Designing a minibinder against the octanoyltransferase LipM

LipM is an octanoyltransferase that takes part in building the lipoyl cofactor. The site considered here consists largely of loops, with contributions from helices and strands.

The target sequence, which may be one domain of the protein, is: MEEFRFIDLEVHTAFENMAIDEAITLAMKETKVPPTLRLYRWSPSAVSIGTFQGMKDEVDVDFCQSNGIDFIRRITGGGAVFHDYEGEVTYSIIMPKGHRLAPTDILESYRLLCGGIVKTLEHLGIEGEFKPINDVDVGGKKVSGNAMTRRYGCVLQHGTTLLDLDVNLMFTILKVPQEKISDKMIADVKERVTSIRDILDRDVHISELQEALKRGFSDALDIELIPGKLTDEEKETATRLAEEKYSSFEWNFSR

The starting minibinder, of 63 residues, is: MYKYTKKELKTMAKYYIYFGGLYKYMAKKYPGKEYPFLDDIYETWKEAEEEYIEAVISWLESQ

A model of the two together, with the target as the first chain:
Amino acid sequence: MEEFRFIDLEVHTAFENMAIDEAITLAMKETKVPPTLRLYRWSPSAVSIGTFQGMKDEVDVDFCQSNGIDFIRRITGGGAVFHDYEGEVTYSIIMPKGHRLAPTDILESYRLLCGGIVKTLEHLGIEGEFKPINDVDVGGKKVSGNAMTRRYGCVLQHGTTLLDLDVNLMFTILKVPQEKISDKMIADVKERVTSIRDILDRDVHISELQEALKRGFSDALDIELIPGKLTDEEKETATRLAEEKYSSFEWNFSR
Amino acid sequence: MYKYTKKELKTMAKYYIYFGGLYKYMAKKYPGKEYPFLDDIYETWKEAEEEYIEAVISWLESQ
């Protein structure tokens, strides 16, 4: 059974979370650390955009600044995502190029790794399905969005699993005009996106999702999760990246 | 350092071409920023493009 370093659920700022993912990627590129799975939440709540998106095009920056919501550019691709502190858990998984779980076939790579989320849902009694390019759906509604990059000598993928969904807040952050938010628009979103609490019609605790994620990824990927920590070098790198890159105007508004 | 095979380069080229064409088709059909799936297609296209260019350069340098 292949061993992955497992860094169990932690809460960090958006800047720290993206910095930690990159720090692990850089250490992995130098073969200093094993393949790694990490679980985390975002506090304060934040919106992230993909590396190629324009921040002002995707995010109502004035609203975020006025309401204590952080915004950040990822090094991974994909689209904009709202990370509600109360409403989701994020995973990241990092491995060397050529790894069996991340073939060069991009769609197969997403299918294999998103299998962790599909199995997570199964452990919660939910039948989920991988939907190309990078989503996991339940009954045709998205419950998980995922993004990856291969540009840093490794494969880094991270994604969310929605525990709960605040549709009105999501619209505001993602630049849906306030005066255009209607019952029809809210209904339209609820036709496309769902959450574990909506599916199971009960107050699922964050720890239930946390344990399902651990079992789901272990089972789906045929890996053993070995509890571990960041190395001192990774911590130092993450601190520097959070302070010098991920919190900077130059990085976040580079497009 | 990972060494790409010719078969892998061909697969990467196909995805770069495929997602580029898909984005151009869908963006013309659905103009504007109201379609979140367009962002996913665009980002996938750009990831495939950059990975393919990097892989070709690496392969050429290893010859």

The binder's first helix lies against target T104, D105 and L107. Its second helix meets target F52, the glycine-rich loop G77 to G79, and the positively charged K97, R150 and R151. All structures and outcomes here are computed predictions, untested by experiment. Each design is made from, and compared with, the best one so far, called the working design.

We begin with T11Y in the first helix, where the threonine only grazes target D105. Against the target, the T11Y form is predicted to perform far worse than the starting design. No reliable binding arrangement emerges, so we can only suspect that the ring is too bulky for this spot. T11 stays.

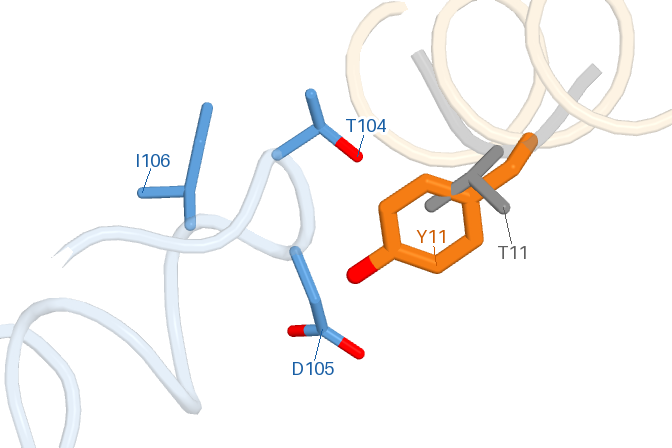
T11Y overlaid on the starting pose near target T104, D105 and I106, with the old side chain gray, the new one orange and target residues blue. The close-ups each come from a single predicted structure, whose polar contacts are dashed; the discussion ignores those that don't recur across predictions.

I41L alters a second-helix isoleucine in faint contact with target I133. The model reports impaired binding, and it cannot place the variant with confidence. Leucine is the same size but branches differently, so shape may matter here, either at the interface or within the binder. I41 is retained.

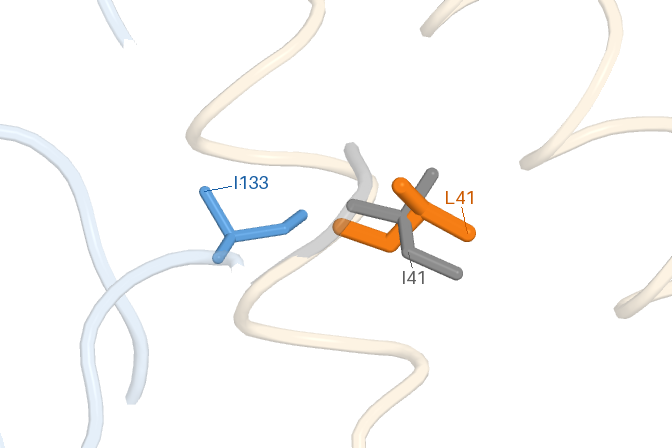
I41L beside target I133.

Y15N replaces a first-helix tyrosine that hydrogen bonds to target D105 and rests against D105 and L107. I'd call Y15N a big winner for predicted binding. The asparagine hydrogen bonds to the backbone of target T104 and I106 and sits against I106. Binder Y4, F19 and D40 also gain packing with target K97, I106 and N134, respectively. A short amide probably lets the helix settle closer while satisfying the target's backbone groups. This becomes the working design.

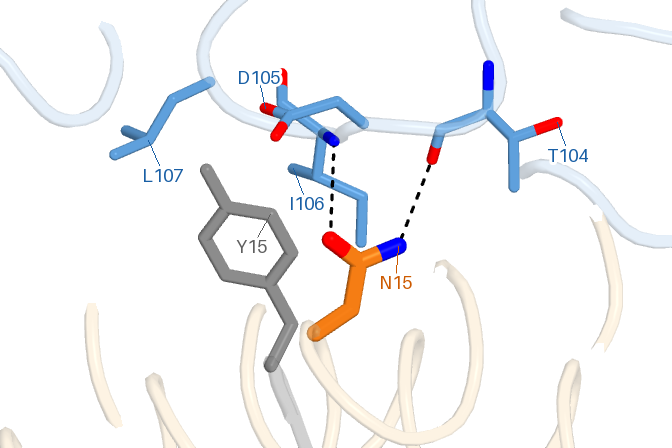
Y15N with target T104, D105, I106 and L107.

E47P changes a second-helix glutamate that forms a salt bridge with target R151, hydrogen bonds to T149 and the G77 backbone, and touches F52. When E47P is modelled, the complex is greatly destabilized. Proline keeps only the F52 contact, and several interactions elsewhere disappear. The likely cost is twofold, since proline removes the polar network and also tends to distort a helix. E47 stays.

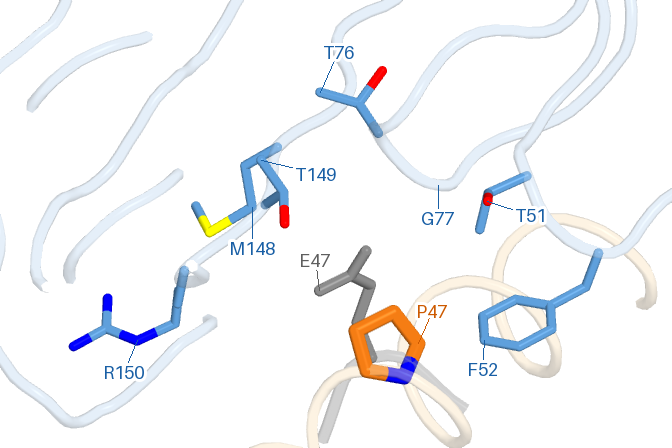
E47P among target residues including F52, G77, T149 and R150.

M1W changes the binder's first residue, which lies in a loop and has no lasting contact with the target. Swap in M1W and the binder is expected to bind much like the working design. Tryptophan finds no steady partner either, which probably explains the result, although the salt bridge from binder K33 to target E58 is lost. The mutation is not kept.

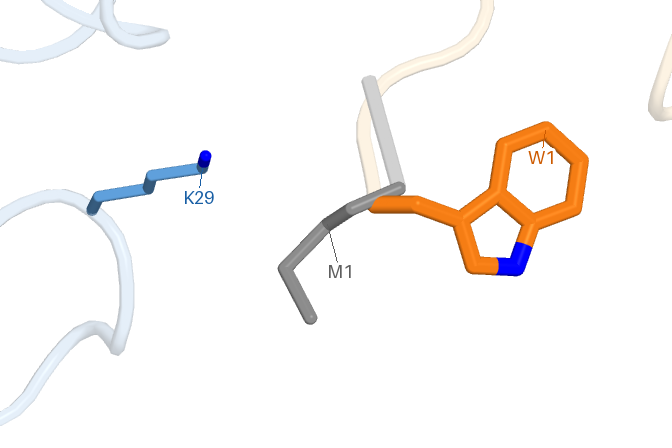
M1W with target K29.

In the same loop, Y4F removes the hydroxyl from a tyrosine that hydrogen bonds to target K97 and leans against it. The Y4F form is predicted to perform on a par with the working design. Phenylalanine makes no persistent target contact, suggesting that the original interaction contributes little. Y4 remains.

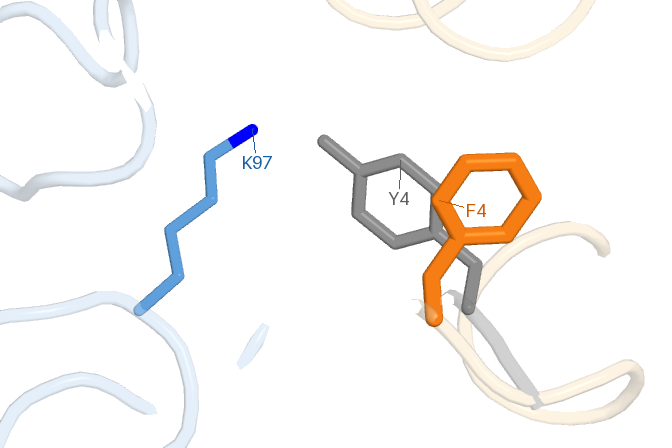
Y4F beside target K97.

E51K reverses the charge of a second-helix glutamate that forms salt bridges with target K97 and R150. The computed result is severely impaired binding. The model finds no dependable placement for this binder. A reasonable inference is that lysine replaces attraction with repulsion at a positive patch, and E51 is retained.

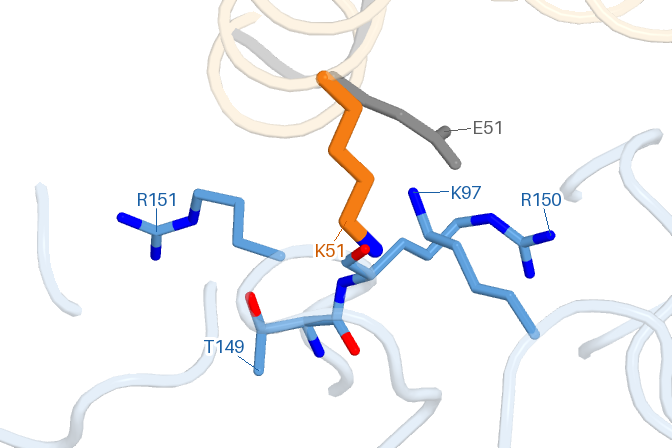
E51K overlaid on the working design's pose, with target K97, T149, R150 and R151.

T44S takes a methyl group from a second-helix threonine that lightly brushes target I106, Y110 and I133. On the predictions, I'd call T44S a loser for binding. Serine retains only a faint contact with I133. The methyl may help fill a small hydrophobic space, even though its contacts look modest. T44 stays.

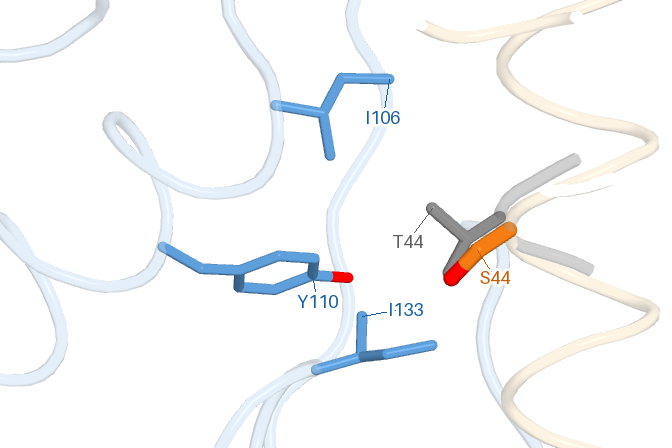
T44S near target I106, Y110 and I133.

E43S shortens a second-helix glutamate that hydrogen bonds to the backbone of target F52 and Q53 and also lies against G50, G77 and G78. When E43S is modelled, the complex is stabilized. Serine touches target F52 and G77 and hydrogen bonds to the G78 backbone. Binder D39 now reaches target G78 and G79, and binder Y42 reaches F52, though some other contacts drop away. The smaller residue probably lets the helix fit more snugly against the glycine-rich loop. E43S joins Y15N in the working design.

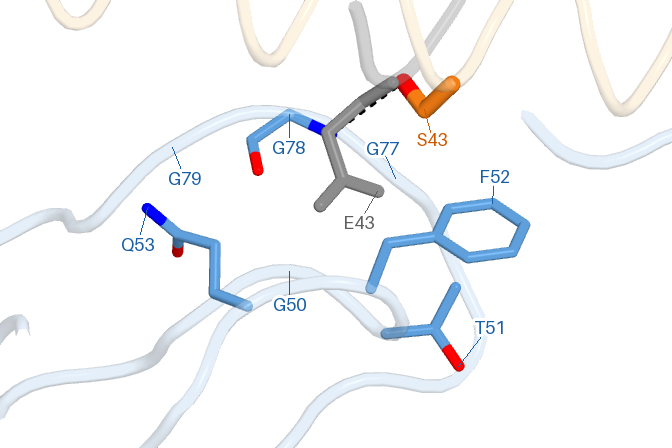
E43S with target G50 to Q53 and G77 to G79.

E8D shortens a first-helix glutamate that only skims target T104. With E8D swapped in, predicted binding ends up about level with the working design. Aspartate gains a hydrogen bond to T104, while binder D39 loses its contact with target G79. The new bond may do little more than replace one to water. E8 remains.

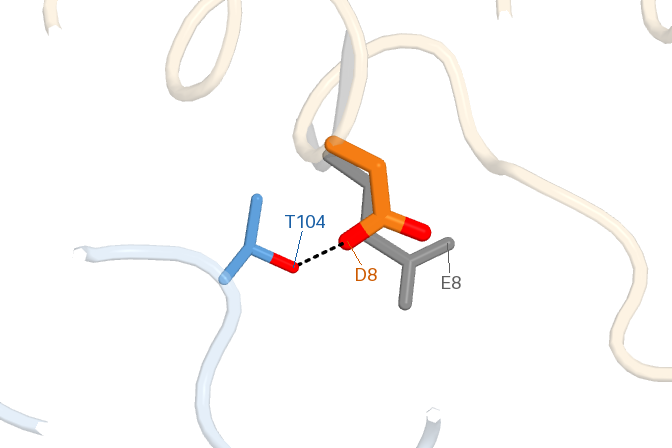
E8D beside target T104.

M12A trims a first-helix methionine that rests on target T104. Against the target, the M12A form is predicted to perform better than the working design. Alanine scarcely reaches T104, but binder E8 now packs there and binder Y2 regains target K97. Meanwhile, binder N15 loses its hydrogen bond to target I106, and binder E50 its salt bridge with target R151. These mixed changes do not clearly explain the gain, though reduced crowding or alanine's preference for helices may contribute. M12A is carried forward.

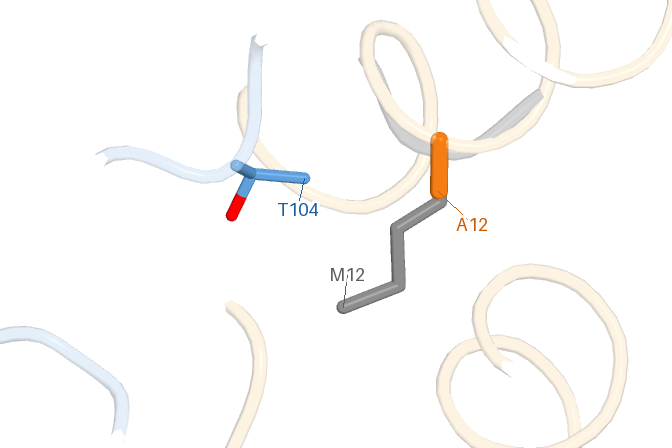
M12A beside target T104.

D39T replaces a second-helix aspartate that hydrogen bonds to target Q53, touches Q53 and G78, and sits near the like-charged E58. The model indicates essentially unaltered binding. Threonine keeps the packing without the hydrogen bond, and binder K33 loses its salt bridge with target E58. Relief of repulsion may offset those losses. D39 stays.

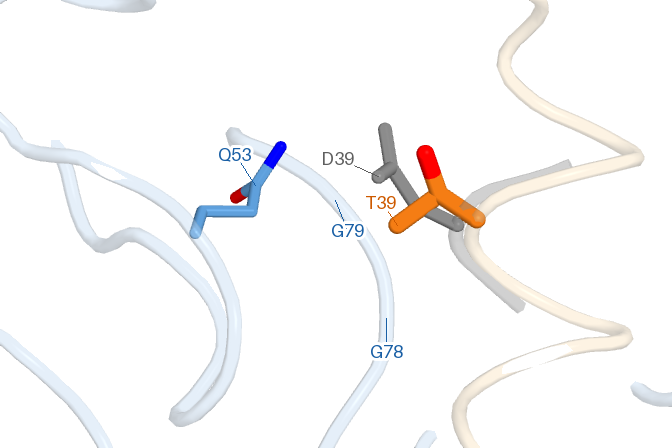
D39T with target Q53, G78 and G79.

T44F returns to the second-helix threonine, which now sits against target I106. I'd put T44F on the losing side for predicted binding. The ring reaches target Y110, I133 and N134, but binder F19, D39 and I41 lose contacts with target L107, G78 and I133, respectively. Its bulk may push the neighbours away. Since serine also fares worse, the space seems to suit something of threonine's size, and T44 is retained.

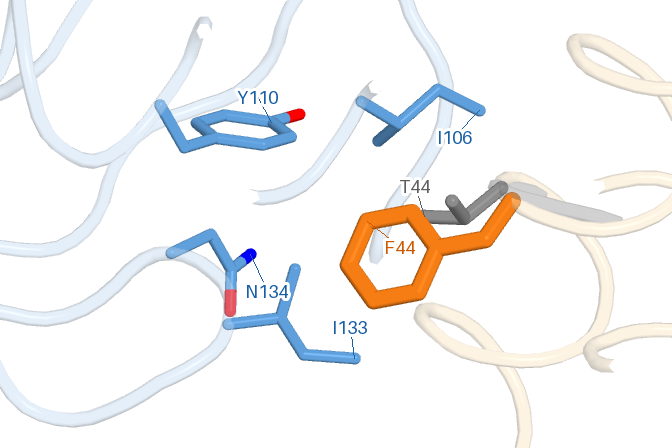
T44F among target I106, Y110, I133 and N134.

S43D alters the serine that touches target F52 and G77 and hydrogen bonds to the G78 backbone. In the model, S43D destabilizes the complex. Aspartate keeps the packing and bonds to the G77 backbone instead, while binder N15 and F19 lose contact with target I106. Both acidic residues trail serine here, suggesting that a carboxylate is too large or too costly to strip of water. S43 stays.

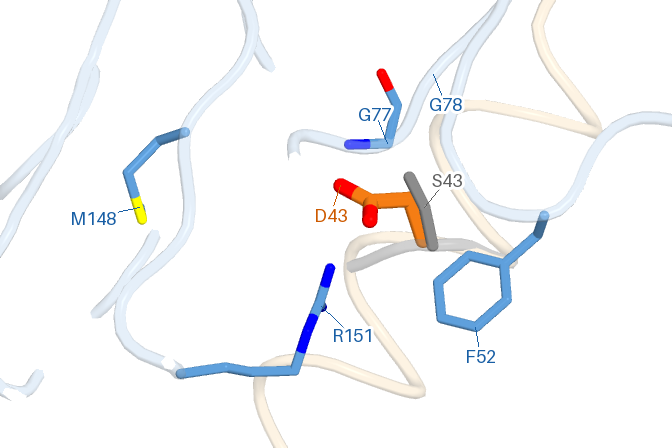
S43D with target F52, G77, G78, M148 and R151.

Y2F removes the hydroxyl from a loop tyrosine lying against target K97 and G98. Swap in Y2F and the expected binding is about that of the working design. Phenylalanine preserves the same contacts, so the ring appears sufficient. The mutation is not adopted.

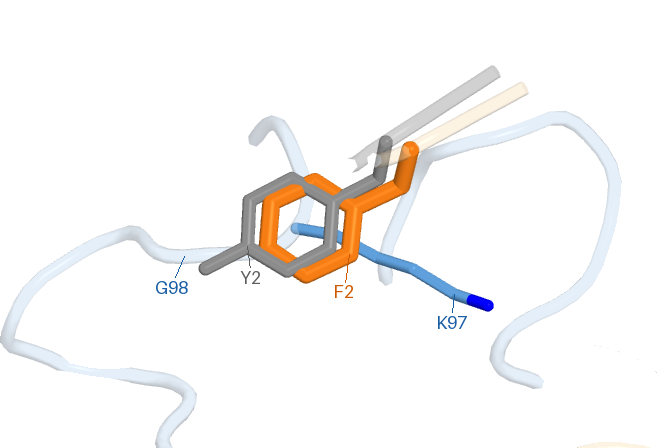
Y2F beside target K97 and G98.

The best design overall is M12A+Y15N+E43S. It is predicted to bind far better than the start, and its interface is modelled with confidence.

Its sequence is: MYKYTKKELKTAAKNYIYFGGLYKYMAKKYPGKEYPFLDDIYSTWKEAEEEYIEAVISWLESQ

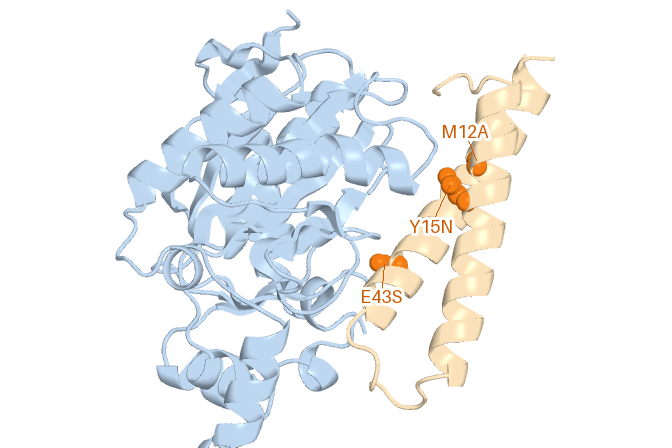
The whole final complex, with the target pale blue, the binder pale orange, and the side chains changed by M12A+Y15N+E43S as orange spheres.

The predictions favor compact side chains where the binder's helices meet the target's loops. On the binder, that means alanine at 12, asparagine at 15 to bond with the backbone of target T104, and serine at 43 to bond with that of target G78. They also favor glutamates at binder positions 47 and 51, facing target R151 and R150, and the beta-branched binder residues I41 and T44 against target I133 and I106. Binder F19 covers the same hydrophobic patch, though no design tests its contribution.

Binder positions 1, 2, 4, 8 and 39 tolerate the mutations tried, with no clear predicted gain. The changes the models disfavor are bulky rings at 11, 15 or 44, leucine at 41, an acid at 43, serine at 44, proline at 47 and a positive charge at 51.